# Antibody mutations against a bacterial lipocalin-like protein

The target is a bacterial lipocalin-like domain-containing protein: MKTILYPLVFLLALTLLSGSSKEKVQKNSLQGVWELVSRYSYDNNTVIDTVQNTDGYRQIKMYNNDKVMWTRFVPKDSVEWFGYGSYHITDSSLVERLEYGSESMMQIIDTMRVFSFKLEIDKESFSQITLDGEGNSMFSENYKRIE

The starting antibody Fv, numbered sequentially along each chain, is: VH: QVQLTESGPGLVAPSQSLSITCTVSGFSLTDYAVHWVRQPPGKGLEWLVVINYEDKERYNSALKSRLSISKDNSKSQVFLKMNSLQTDDTAMYYCARAGYLDYWGQGTTLTVSS VL: DIELTQSPATLSVTPGDSVSLSCRASQSVLGFLHWYQQKSHESPRLLIKYASQRASGIPSRFSGSGSGTDFTLSINSVETEDFGMYFCQQGYKYPVTFGGGTKLEIK

Folding the sequences together gives this model.
């Protein structure tokens, strides 16, 4: 239970890759509904751990036009987590600007509302990857498309 | 290349006021909160005040009557004022960003002495 | 105000030892607990955010754990560059508060 709270607060502001990295022009879109399937921790760009979820855990992200919202469901946990805001993507980056959320999420949003990630996406899956200041992977949330 | 830099008067007499400026770059004050934190010589860290991207202000209640914070988003500057300075206000003054204070300035020393 | 109590106040060790530093909150801060290192004459440096997430550029010998009220910073195989002050900080409720610090010093 306690370890579940850590993954959601993997919010590292900063460092938009300013478009100099041309991974590829993607036809894939974040539009739709996605469910979290795994979370990874990294050391030296290598996955060192998979964060385990409790039974019944669900985390859903929805993207529609320029808006994002997400909810986390953890059975028997009294702390609620959800967020809403806008987003944009570049070839390799996802930037979310949150506007509001659950009381717990408002503690984070009160001091920072911009959340940037490296984006890896294909038709049926995406990953949002938190990078350090040198561009190394630190943590990822990995999603599958459900709509 | 997030950077914060404090500037202030260095030496101030008791009963006077402090004005110090935090100049930021590499991020927008319309997206992030900035805090002021001080550290007396040889002592721990004391949080003073924060201003967030919507200009919401929160103060250390013990110092609230003497503190004010403001900012100029277009100049990327945050301002701290402290009135009625005493010798025990002598400290290093830092500005820092966000809630988990990921970037700190180098600090500016304030000495309150006659 | 949420009081953070760090223990021990001082920890004397030999390089190569592994150590644990404790931070206890007077009430739950969920996972909103952060750790800083401060070397002499330097600004604090973020080590761990949200209890367990290493900050940018922090070696893997540093790790954090805990939630609610009890938190631990662990350093596996202390190196000479690790000596200095360590502070915890909560960002759950205003006012923001820091622990009193733990000094890590050479034995």

All structures and binding outcomes here are computed by a model, not measured.

## The H3 loop and its neighbors

Trial 1 is heavy-chain Y100→F + light-chain Y50→P + light-chain S56→K + light-chain Y92→G. Beforehand, Y100 rests on target M112, Y50 grazes target I108 and Y92 lies against target Q107, while S56 meets target D132 and hydrogen-bonds to the G133 backbone. Against the starting design, our first incumbent, the variant loses heavily on predicted affinity. The model cannot place it reliably. Proline and glycine may disturb their loops, but no single mutation can be blamed.

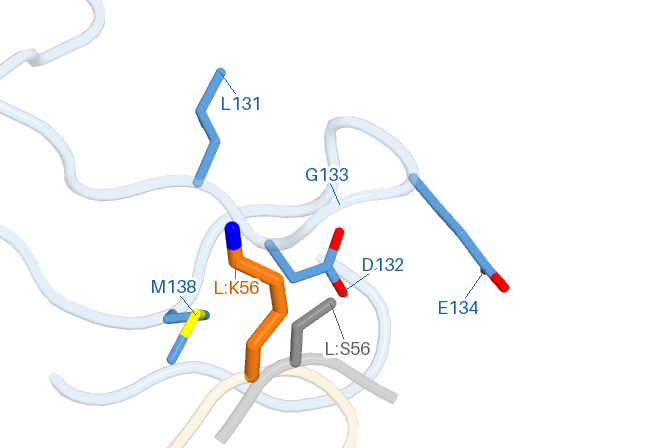
Light-chain S56→K near target D132 and G133, with the old side chain gray, the new one orange and target residues blue. The close-ups each come from a single predicted structure, whose polar contacts are dashed; the discussion ignores those that don't recur across predictions.

Trial 2 is heavy-chain A98→V, at an H3 alanine that only brushes target T111 and M112. Predicted target engagement improves, and the variant becomes the incumbent. Valine now sits against M112. The added hydrophobic contact probably outweighs the hydrogen bonds lost elsewhere, from heavy-chain N52 to the target D110 side chain and from light-chain S60 to target D43.

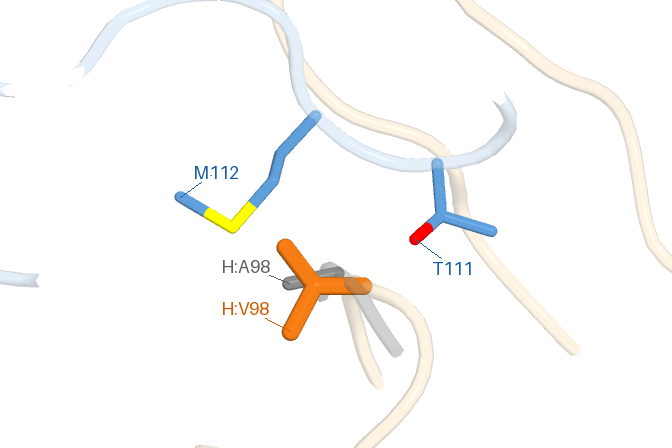
Heavy-chain A98→V beside target T111 and M112.

Trial 3 is heavy-chain Y53→F + V98→K. Y53, in H2, hydrogen-bonds to the target I109 backbone and lies across I109, T111, M112 and R113; V98 contacts target M112. Frankly, the prediction looks like a step backward. Phenylalanine keeps the packing but lacks the hydroxyl for the hydrogen bond, and lysine brings a charge against the nonpolar methionine. Either could be costly.

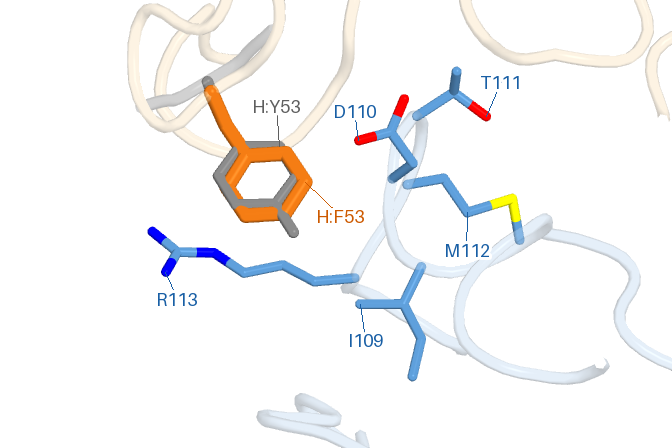
Heavy-chain Y53→F beside target I109 through R113.

Trial 4 is heavy-chain Y103→A, at an H3 position with no persistent target contact. Following this mutation, the modelled complex is about equally stable, and the incumbent stays. Alanine makes no lasting contact either, so the ring probably contributes little to the interface.

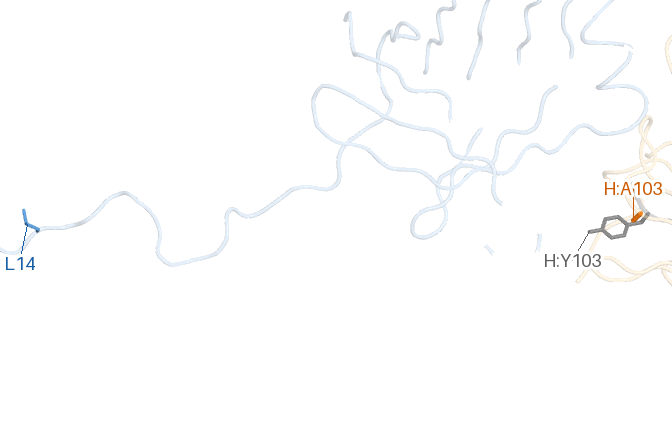
Heavy-chain Y103→A with target L14.

## The H1 loop and the light-chain flank

Trial 5 is heavy-chain D31→N + heavy-chain Y100→S + light-chain Y50→S + light-chain Y92→V. D31 forms salt bridges with target R97 and R113, pairs backbones with R113 and touches V114. The tyrosines cover, respectively, target M112, V9 and I108, and Q107. Think of this set as a large downgrade to predicted binding. The antibody shifts. N31 keeps V114 and hydrogen-bonds to R97 but forms no salt bridges, while the smaller replacements for the tyrosines lose nearly all contact. Lost charge pairing and lost aromatic surface may both matter.

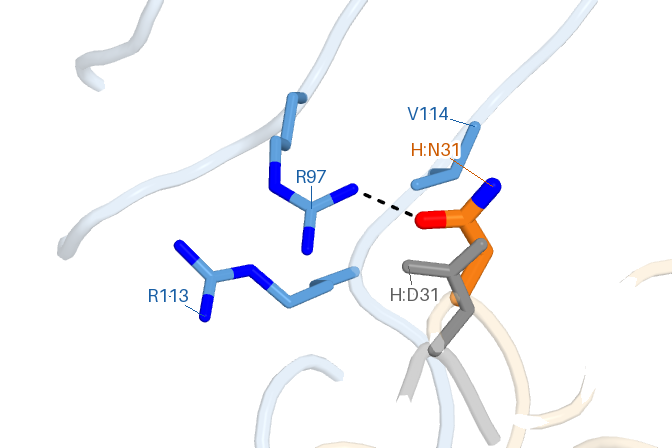
Heavy-chain D31→N with target R97, R113 and V114.

Trial 6 is heavy-chain Y32→F + light-chain K93→R. Y32 leans on target M112, and K93, in L3, hardly reaches target E103. Against the incumbent, this variant wins on predicted affinity, and both mutations carry forward. F32 preserves the methionine contact, while R93 forms a salt bridge with E103. Arginine's reach is a plausible explanation, though the pair does not separate it from removal of the tyrosine hydroxyl.

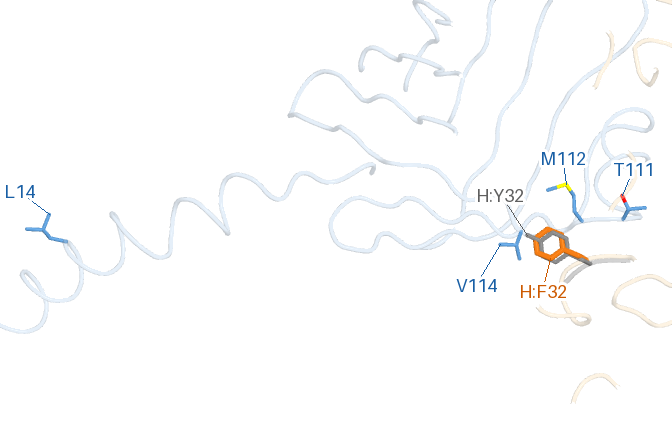
Heavy-chain Y32→F near target T111, M112 and V114.

## Around the target's I109–R113 stretch

Trial 7 is heavy-chain Y53→Q + light-chain Y92→K. Y53 bonds to the target I109 backbone and covers T111, M112 and R113; Y92 rests on target Q107. The computed effect is reduced target engagement. Q53 retains the hydrogen bond but packs only against T111, and K92 merely skims target E103 and Q107. Heavy-chain T30 and D31 lose their bonds to R113. New salt bridges, from heavy-chain E54 to target R113 and heavy-chain R58 to target D110, apparently fail to compensate.

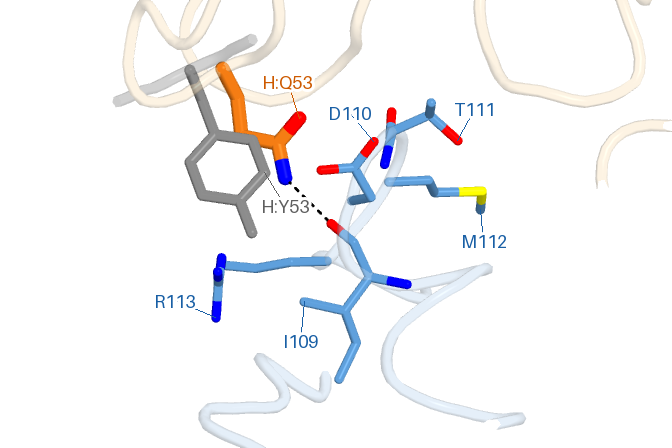
Heavy-chain Y53→Q beside target I109 through R113.

Trial 8 is heavy-chain Y53→N alone, replacing the same ring over target T111, M112 and R113. Honestly, this mutant looks like a long step backward in the prediction. No dependable binding arrangement emerges, so there are no new contacts to inspect. Asparagine may be unable to supply either tyrosine's broad packing or its reach to the target I109 backbone.

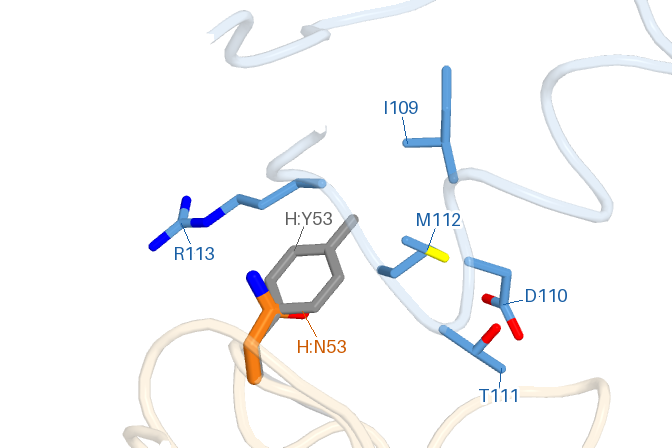
Heavy-chain Y53→N, laid onto the earlier design's pose, beside target I109 through R113.

Trial 9 is heavy-chain Y100→F + light-chain G91→S. Y100 touches target M112, while G91, in L3, has no regular partner. Following these mutations, the complex is predicted to be about as stable as before, and neither is kept. F100 still meets M112, and S91 just grazes target Q107. The tyrosine hydroxyl seems dispensable here.

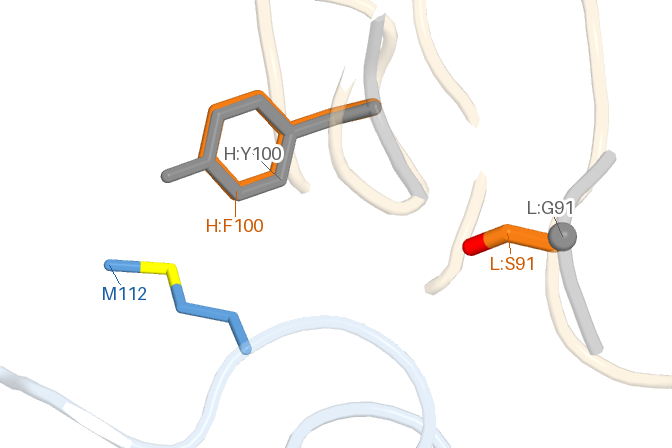
Heavy-chain Y100→F + light-chain G91→S with target M112.

Trial 10 is heavy-chain E57→Q, at an H2 residue that makes no sustained contact with the target. Think of it as neutral for predicted binding; the incumbent stays. Glutamine also finds no partner, which probably explains why removing the charge matters so little.

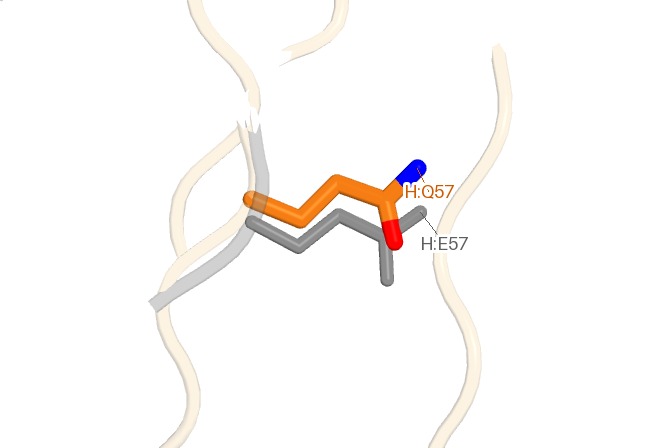
Heavy-chain E57→Q, with no target residue near enough to draw.

Trial 11 is heavy-chain V98→M + light-chain S56→F. V98 sits against target M112, and S56, in L2, touches target D132 and bonds to the G133 backbone. Against the incumbent, the variant loses by a wide margin on computed affinity. M98 still reaches M112, and F56 spreads over target D132, G133 and E134 without the hydrogen bond. Heavy-chain Y100 loses M112, and heavy-chain D31 loses its backbone pairing with target R113. Extra bulk at either site may displace these contacts.

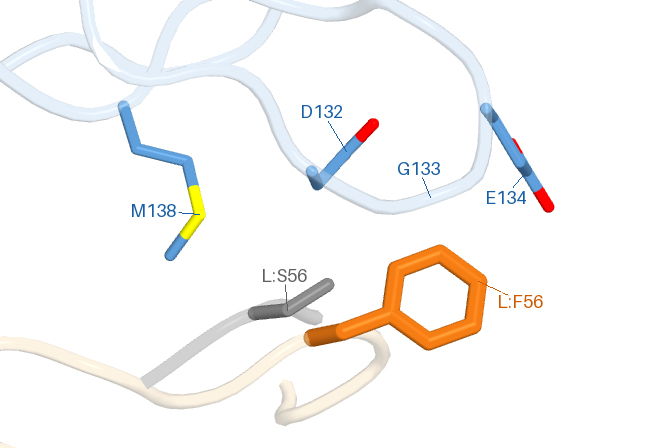
Light-chain S56→F near target D132, G133 and E134.

Trial 12 is heavy-chain G99→S, at an H3 glycine whose backbone hydrogen-bonds to target T111. Modelled engagement falls relative to the incumbent. Serine keeps the bond and even adds packing against T111, so the contacts do not explain the loss. Perhaps the loop needs a conformation that glycine adopts more easily.

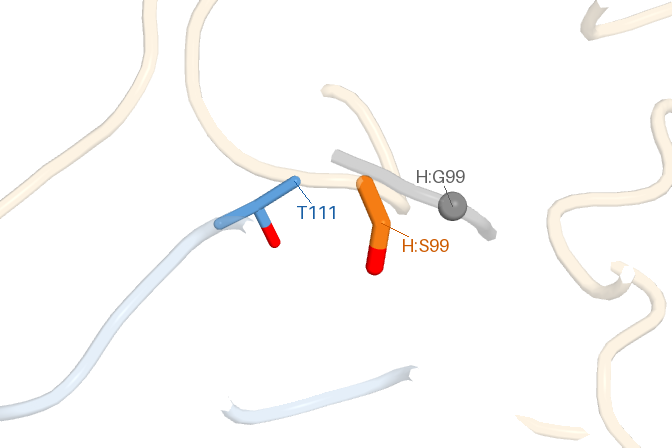
Heavy-chain G99→S beside target T111.

Trial 13 is heavy-chain Y53→E + light-chain L30→D. Y53 lies along the target's I109–R113 stretch, and L30, in L1, contacts target V79. This mutant looks like a major step backward for predicted binding. The model finds no trustworthy placement for it. Both mutations swap a packing surface for a carboxylate, which is expensive to bury, so either may be responsible.

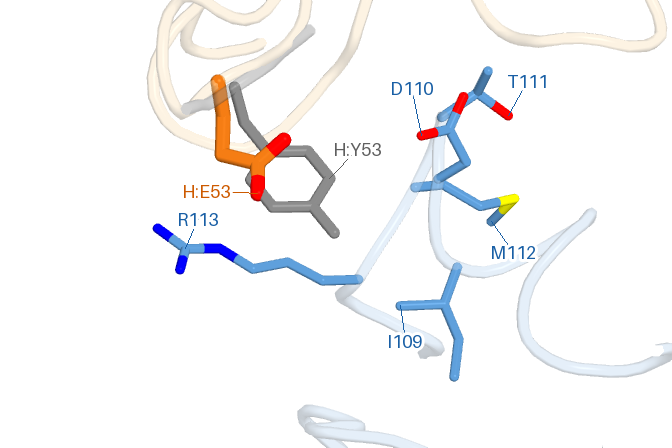
Heavy-chain Y53→E, laid onto the earlier design's pose, beside target I109 through R113.

Trial 14 is heavy-chain Y53→I + light-chain Y50→W + light-chain A55→Y + light-chain R93→Y. Y53 holds the same stretch, Y50 meets target I108, A55 brushes target M138, and R93 pairs with target E103. Following these mutations, the modelled complex is less stable. The pose moves: I53 contacts only target R113, W50 adds target L12, and neither new tyrosine keeps a partner. R113 trades its bonds with heavy-chain T30 and D31 for a salt bridge with heavy-chain E54, and heavy-chain N52 switches from the backbone of target D110 to its side chain. The losses likely outweigh the gains.

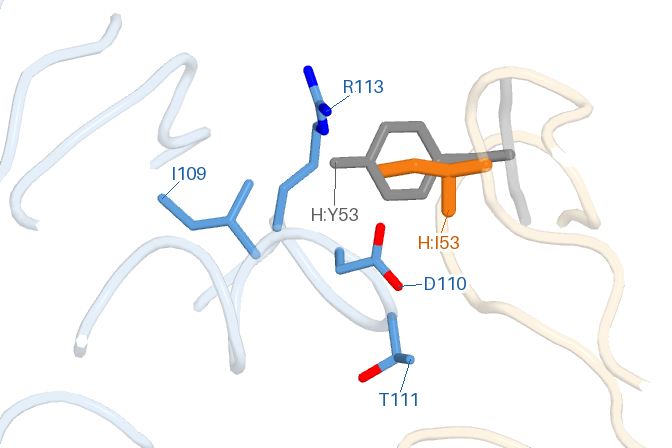
Heavy-chain Y53→I near target I109, D110, T111 and R113, with the old binder laid onto the new pose.

Trial 15 is heavy-chain F32→N + Y53→T. Both rings touch target M112, and Y53 also engages target I109, T111 and R113. Think of this pair as roughly neutral for expected binding; it is not adopted. N32 scarcely reaches the target, but T53 hydrogen-bonds to the target I109 and D110 backbones and to R113, and nestles against D110 and T111. R113 again exchanges heavy-chain T30 and D31 for E54. This polar network may offset the lost rings, so tyrosine is not the only workable residue at heavy-chain 53.

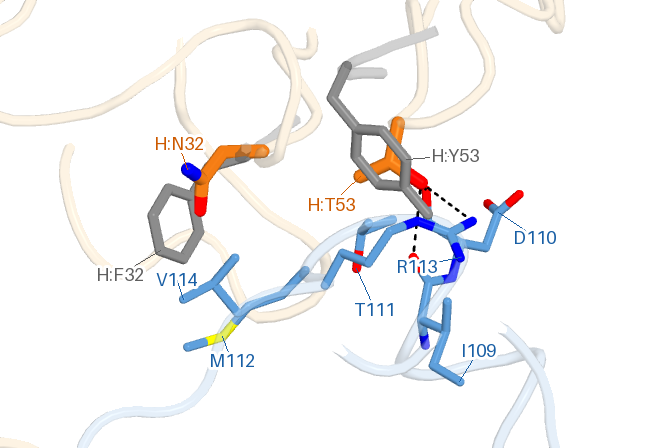
Heavy-chain F32→N + Y53→T beside target I109 through V114.

## The L2 and L3 loops

Trial 16 is heavy-chain E57→Q + light-chain S56→G + light-chain G91→S + light-chain Y94→W. E57 and G91 lack steady partners, S56 engages target D132 and G133, and Y94 hydrogen-bonds to target D110. Against the incumbent, the variant wins on predicted affinity and replaces it. In a shifted pose, W94 lies against target T111, G56 skims target D132 and M138, S91 grazes target Q107, and Q57 stays free. Heavy-chain Y100 leaves target M112, and light-chain F32 leaves target S104. Since Q57 and S91 appear in earlier ties, tryptophan packing or glycine flexibility is the likelier cause, but neither is isolated.

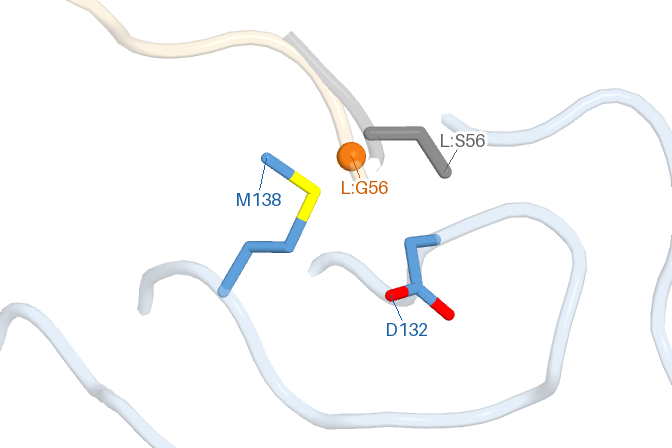
Light-chain S56→G near target D132 and M138, with the old binder laid onto the new pose.

Trial 17 is light-chain G56→S + R93→K, restoring the starting residues. G56 lightly touches target D132 and M138, and R93 forms a salt bridge with target E103. The predicted effect is weaker engagement than the incumbent's. S56 rests on D132 without regaining its bond to target G133, and K93 keeps the salt bridge. The contacts offer no clear explanation, but the result suggests that G56, R93 or both help in this setting.

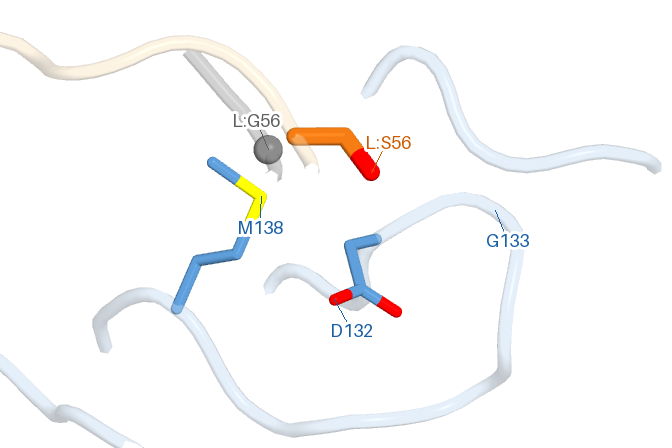
Light-chain G56→S near target D132, G133 and M138.

## The whole interface

The best design comes from trial 16 and is predicted to bind far better than the start, with a confidently modelled interface. It carries heavy-chain Y32→F + E57→Q + A98→V and light-chain S56→G + G91→S + K93→R + Y94→W.

Its sequence is: VH: QVQLTESGPGLVAPSQSLSITCTVSGFSLTDFAVHWVRQPPGKGLEWLVVINYEDKQRYNSALKSRLSISKDNSKSQVFLKMNSLQTDDTAMYYCARVGYLDYWGQGTTLTVSS VL: DIELTQSPATLSVTPGDSVSLSCRASQSVLGFLHWYQQKSHESPRLLIKYASQRAGGIPSRFSGSGSGTDFTLSINSVETEDFGMYFCQQSYRWPVTFGGGTKLEIK

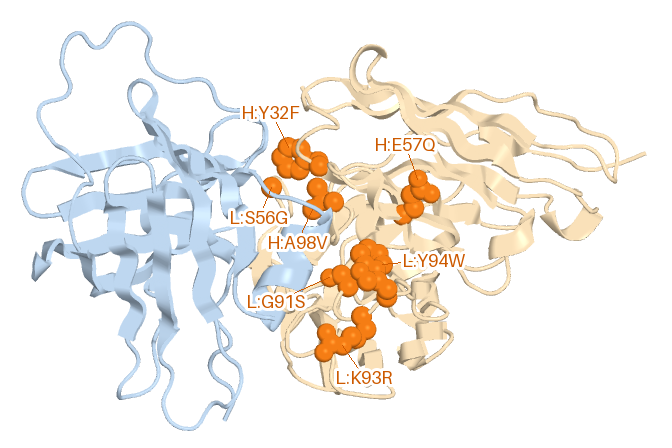
The final complex, with the target pale blue, the binder pale orange and side chains that differ from the start as orange spheres.

The predictions favor a binder that grips target I109–R113 with both backbone hydrogen bonds and nonpolar packing. On the heavy-chain side, this means an acidic D31 facing target R97 and R113, an aromatic F32 and a compact V98 against target M112, and glycine at 99. Heavy-chain T30, A33 and N52 add hydrogen bonds. Heavy-chain 53 does best when it both packs and bonds to the target backbone: tyrosine serves, and threonine ties when paired with N32.

On the light-chain side, the favored design places hydrophobic L30 on target V79, aromatic F32, Y50 and Y92 around target Q107 and I108, W94 on target T111, and R93 opposite target E103. Light-chain 56 stays small.

The predictions disfavor asparagine at heavy-chain 53 and serine at heavy-chain 99. Combined mutations also warn, less directly, against neutralizing heavy-chain D31, placing long or charged side chains at heavy-chain 98, enlarging light-chain 56, and replacing packing residues with charges. Heavy-chain 57 and 103 make no steady contact and tolerate the changes tried.